Mutating a minibinder against an actinomycete aminotransferase

The binder covered a surface of helices and loops on its target, a protein from Actinomycetes annotated as an aspartate/tyrosine/aromatic aminotransferase. The binding effects described here came from evaluating computer-modelled interfaces, so structures and outcomes alike were predictions rather than measurements.

Target sequence: MDALDILRDTASRPLESLRAIADRITPANLNLHPAGHDNSIAWLLWHTGREIDVQLAHLTGGDELWHAQGFRDRSGLGRAGDAIGYGHSPDEARAIAVDDASVLVDYVAGCVDALLAYLDTLSEADLDDVVDDNWDPPVTRGVRLVSIIDDAAQHIAQAAYVTGMPTDTSPPSP

Starting binder, 69 residues: SRRERRAKFRRRFKKELAKVTDPDLTDSQKMDKALYYLAPPSGDFVEATGLTEAEIREVAADAVAEANR

Predicted starting complex, target first:
Amino acid sequence: MDALDILRDTASRPLESLRAIADRITPANLNLHPAGHDNSIAWLLWHTGREIDVQLAHLTGGDELWHAQGFRDRSGLGRAGDAIGYGHSPDEARAIAVDDASVLVDYVAGCVDALLAYLDTLSEADLDDVVDDNWDPPVTRGVRLVSIIDDAAQHIAQAAYVTGMPTDTSPPSP
Amino acid sequence: SRRERRAKFRRRFKKELAKVTDPDLTDSQKMDKALYYLAPPSGDFVEATGLTEAEIREVAADAVAEANR
């Protein structure tokens, strides 16, 4: 087992986790803001796909799947979906709502598959290449890949947590 | 100093912003994408820059507005 085998295993886990919870994502909770929190399950899945897609396109010089494979159009999100979600205001986060979870599940799946395909193009030595010299120490390809995977794992775990929450969190009006 | 940290972040952000060539993005979306190109190794801009979240967004938004002039 080399470093690329480890990266492939860890990169696949967010998608496996998403597939394991997919039956618990329902019309009742998909766009819900539990306890008034702005990030719905829809936001979490969208963000996961977007962060993989944008950062992978940056690494490869290729096109984002969001546009190139029609996920933007299928999502119905329009321009709101072209963001990634960093520092979203409450209104921006709440605008990420979709009619059907399947478009976002498919999008995350496509993004993880593209990430795995990218890993298959690499040798272990490629992981030491500097891809971003803005930081000290500079960011290597390996470190950037770990960051992409970690972000995906965290947000899918948050989605999994939300699937276990009550669907009615609004207090009664006086 | 805080002024030096802001200037350093602004220079780095502008470098990554120049790589955002997508047509039809809003200023907010350009900023968002450039921040993801710039992402620090920890994933934590506050820790990596010594700036607050509000300062990071302020400096980035100003740089995007400047680039559009």

On the target, the site included a helical stretch from H47 to H58, a loop from A83 to S89, and another loop around N134 and W135. The binder's second helix lay across these, with its other helices alongside. Each mutant was made from the working design, meaning the best one so far, and compared with it.

The first mutant combined R12Q and R57L. In the binder's first helix, R12 had rested on target N134 and hydrogen bonded to its backbone; in the fourth, R57 had done the same with target G87. Carrying both mutations, the binder formed a stronger predicted interaction than the starting design, and this became the working design. Q12 preserved the contacts with N134. L57 gave up the hydrogen bond but lay against both Y86 and G87, while binder D32 gained packing on Y86 and binder E53 lost its hydrogen bond to it. Better nonpolar cover for that ring may have helped, although neither mutation was tested alone.

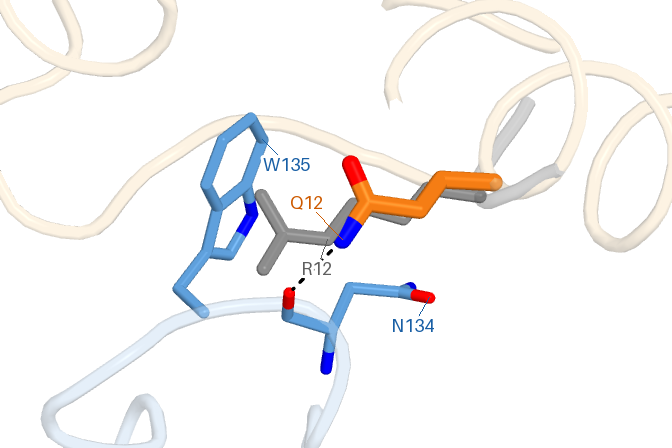
R12Q beside target N134 and W135, with the old side chain gray, the new one orange and target residues blue. These views use one predicted model apiece and draw its polar contacts as dashes; the text follows the consensus of the predictions, so the two can differ.

D32G removed a second-helix side chain that had nestled against target I84, G85 and Y86 and hydrogen bonded to their backbone. As a result, predicted affinity was lost. Glycine only grazed I84 and Y86. A carboxylate can accept hydrogen bonds from a loop's backbone amides, and losing that grip probably explained the drop.

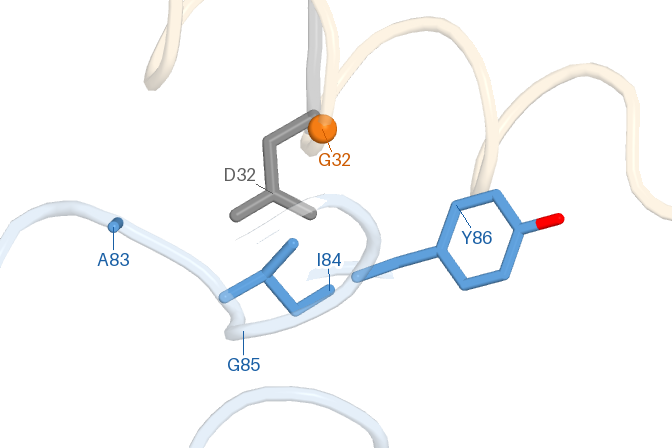
D32G with target A83, I84, G85 and Y86.

D24Y changed a binder loop residue whose backbone hydrogen bonded to target R79. For this mutant, predicted binding was lower. The bond survived and the ring added nothing, so the contacts left the decline unexplained, though a negative charge near the arginine may have been useful.

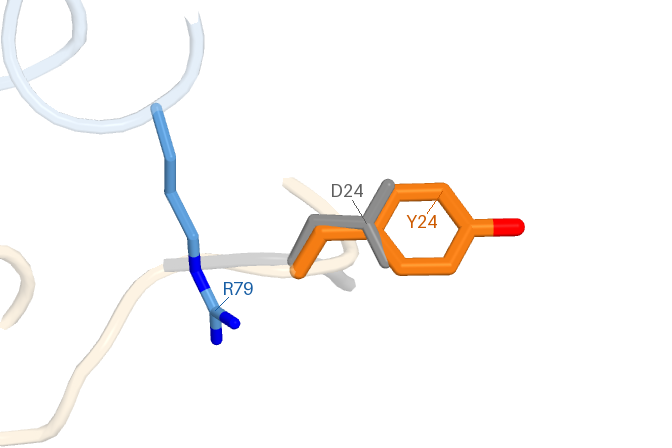
D24Y next to target R79.

D32L put leucine in place of the aspartate that held the backbone of target I84 to Y86. Carrying it, the binder was predicted to interact far more weakly than the working design. No reliable bound arrangement emerged. Leucine resembles aspartate in shape but its side chain cannot hydrogen bond, so it would presumably have crowded the loop while leaving the amides unpartnered.

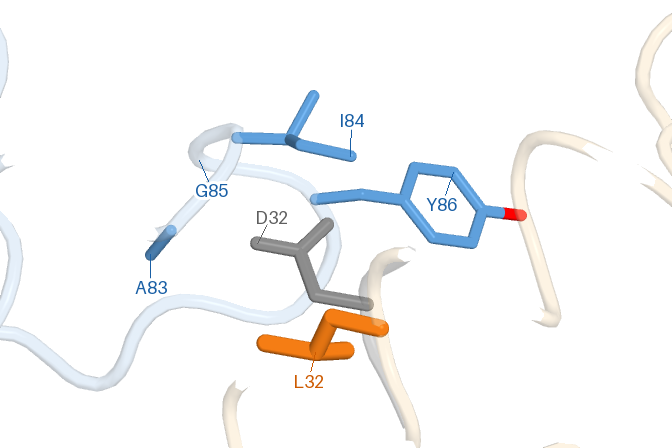
D32L against target A83 through Y86.

D22E lengthened an acidic binder loop residue lying near the like charge of target E64. Predicted affinity was lost as a result. E22 gained a hydrogen bond to target H67 but remained close to E64, and the new bond perhaps failed to offset the repulsion and the extra flexibility.

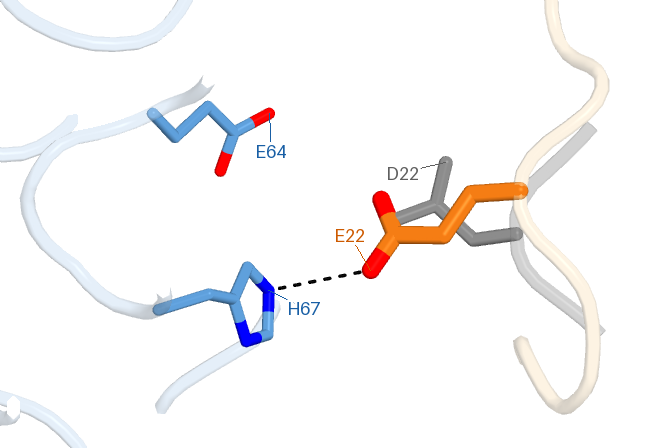
D22E with target E64 and H67.

E53L altered a fourth-helix residue that by now made only glancing contact with target Y86. For E53L, modelled binding was lower. Leucine hardly reached the ring either, and the contacts offered no clear reason for the decline.

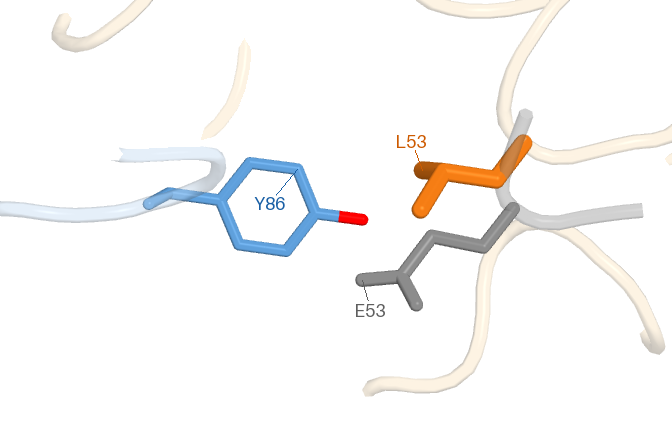
E53L near target Y86.

D32T placed a small polar residue where aspartate had bonded to the target's I84 to Y86 backbone. With threonine there, the binder formed a much weaker predicted interaction than the working design, and could not be placed on the target with confidence. A hydroxyl on a short, branched side chain was apparently no substitute. Together with glycine and leucine, this pointed to a need for the carboxylate's charge and geometry.

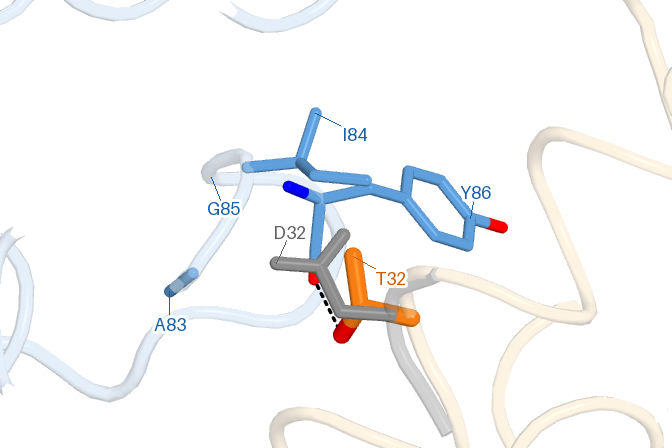
D32T facing target A83, I84, G85 and Y86.

The next mutant paired K33E with E53D. Binder K33, in the second helix, had lain against target V54 and I84 and formed a salt bridge with E64, whereas E53 only brushed Y86. As a result of the pair, much predicted affinity was lost. The model gave no trustworthy complex. Turning the attraction to E64 into repulsion was a plausible cause, but the effects of the two mutations could not be separated.

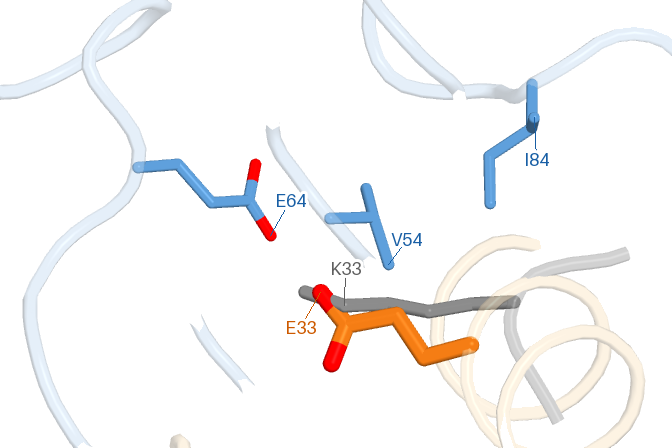
K33E with target V54, E64 and I84.

L38R changed a second-helix residue that packed against target N134 and W135 and hydrogen bonded to W135 through its own backbone. For L38R, predicted binding was far lower, and the binder's position became uncertain. A bulky charged group probably fitted poorly where a nonpolar one had met the tryptophan, particularly with target R144 nearby.

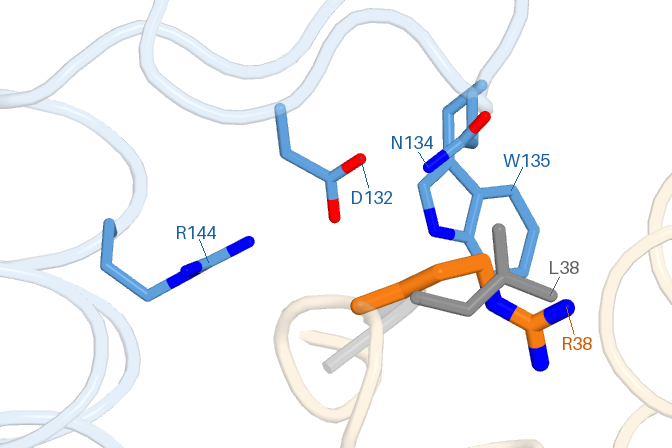
L38R among target D132, N134, W135 and R144.

S28K replaced a second-helix serine that hydrogen bonded to target E92. Carrying S28K, the binder formed a far stronger predicted interaction, and the mutant became the working design. K28 lay along E92, made a salt bridge with it and hydrogen bonded to the backbone of target G87. Lysine's reach and positive charge likely let it serve both partners. That seemingly outweighed the changes elsewhere, as binder Y36 lost a hydrogen bond to target H47 and binder K33 came near the like charge of target R50.

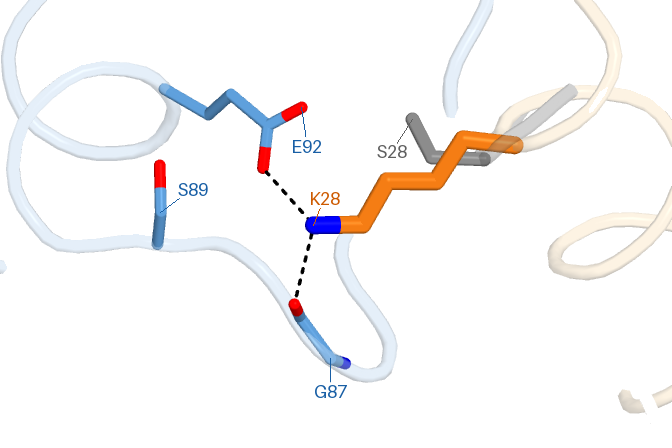
S28K with target G87, S89 and E92.

Q12D altered the glutamine that touched target N134 and hydrogen bonded to its backbone. As a result, predicted affinity was essentially neither gained nor lost, and the working design kept Q12. D12 still packed on N134 without the hydrogen bond, while binder K8 picked up a bond to that backbone, possibly compensating.

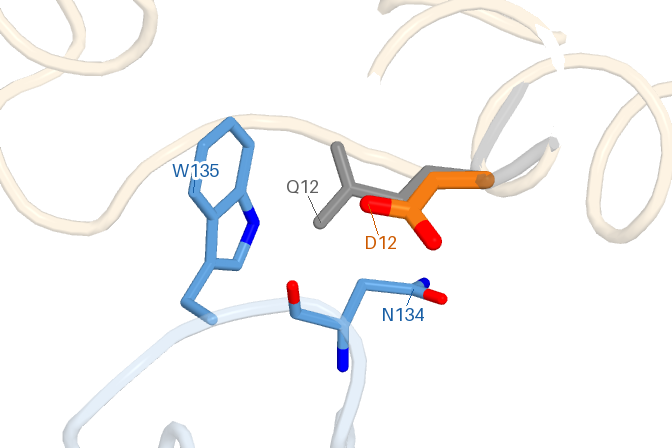
Q12D beside target N134 and W135.

L38M exchanged the leucine resting on target N134 and W135 for another nonpolar residue. For L38M, predicted binding was higher, and the mutation joined the working design. M38 retained leucine's contacts. Nearby, the backbone of binder Y37 gained a hydrogen bond to target R144, and binder P41 traded packing on W135 for V143. Flexible like arginine but uncharged like leucine, methionine may have let this segment settle more closely.

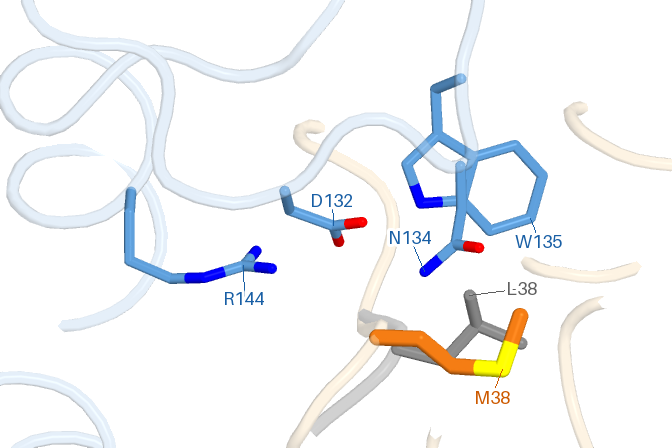
L38M among target D132, N134, W135 and R144.

Y36G removed a second-helix ring that packed against target H47, E51, Q55, I84 and Y86. Carrying Y36G, the binder was predicted to interact far more weakly than the working design. Glycine barely skimmed V54, Q55, I84 and Y86. Although binder D32 gained contact with A83, K28 stopped packing on E92 and L57 on Y86. The ring's absence probably left a hollow and loosened neighbouring contacts.

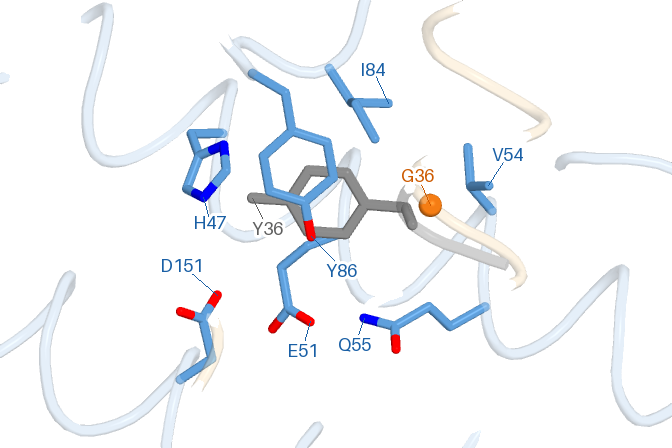
Y36G with target H47, E51, V54, Q55, I84, Y86 and D151.

Y36A swapped the same tyrosine, lodged between the target's helix and its I84 to Y86 loop, for alanine. As a result, a large amount of predicted affinity was lost. A36 offered only a backbone hydrogen bond to target Q55, while binder D32 lost its bond to the Y86 backbone and binder K33 its packing on V54. Since alanine favors helices, the missing ring explained both losses at this position better than glycine's flexibility did.

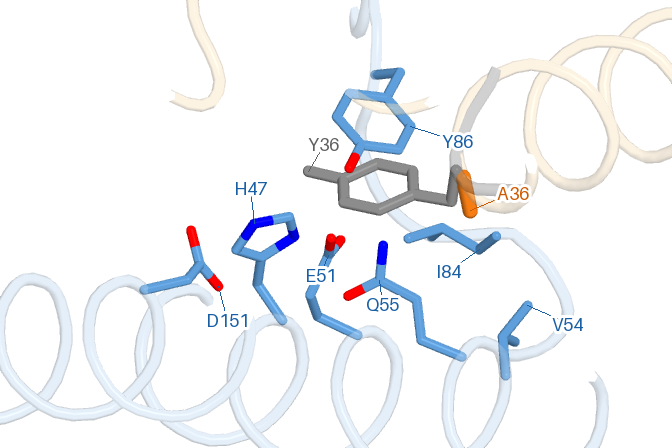
Y36A with target H47, E51, V54, Q55, I84, Y86 and D151.

K28N shortened and neutralized the lysine that engaged target E92 and the G87 backbone. For K28N, predicted binding was far lower. N28 kept only a hydrogen bond to E92, much as serine had, and the return of the bond between binder Y36 and target H47 did not rescue it. This supported the inference that the position needed length and positive charge.

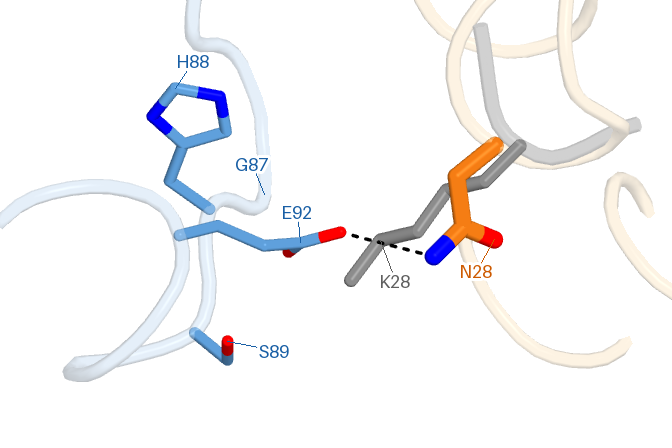
K28N near target G87, H88, S89 and E92.

The best design overall carried R12Q, S28K, L38M and R57L. Its interface was modelled with confidence, and its predicted binding was far better than that of the starting design.

Final binder: SRRERRAKFRRQFKKELAKVTDPDLTDKQKMDKALYYMAPPSGDFVEATGLTEAEILEVAADAVAEANR

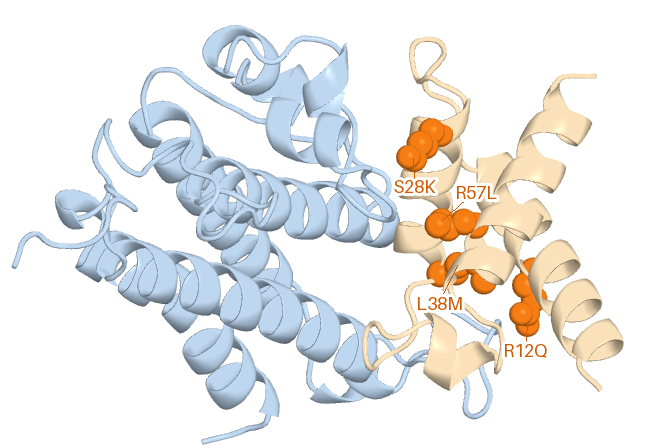
The whole final complex, with the target pale blue, the binder pale orange and side chains differing from the start as orange spheres.

Against this target, the predictions favored an interface carried by the binder's second helix. They called for a long, positive side chain at position 28 to reach target E92 and G87, aspartate at 32 to hold the backbone of I84 to Y86, and a large ring such as tyrosine at 36 to fill the space between that loop and the helix bearing H47, E51 and Q55. At 38, beside target W135, they favored a nonpolar side chain, methionine over leucine. Lysine at 33 near target E64 and leucine at 57 on target Y86 also looked suitable, though that evidence came only from paired mutations. Position 12 accepted glutamine or aspartate about equally.

The predictions argued most strongly against replacing D32, shrinking Y36, putting arginine at 38 or a short neutral residue at 28, and combining K33E with E53D. Around the edges, they preferred the original D22, D24 and E53 to the substitutes tried, which showed that a larger side chain or an extra hydrogen bond did not by itself improve predicted binding.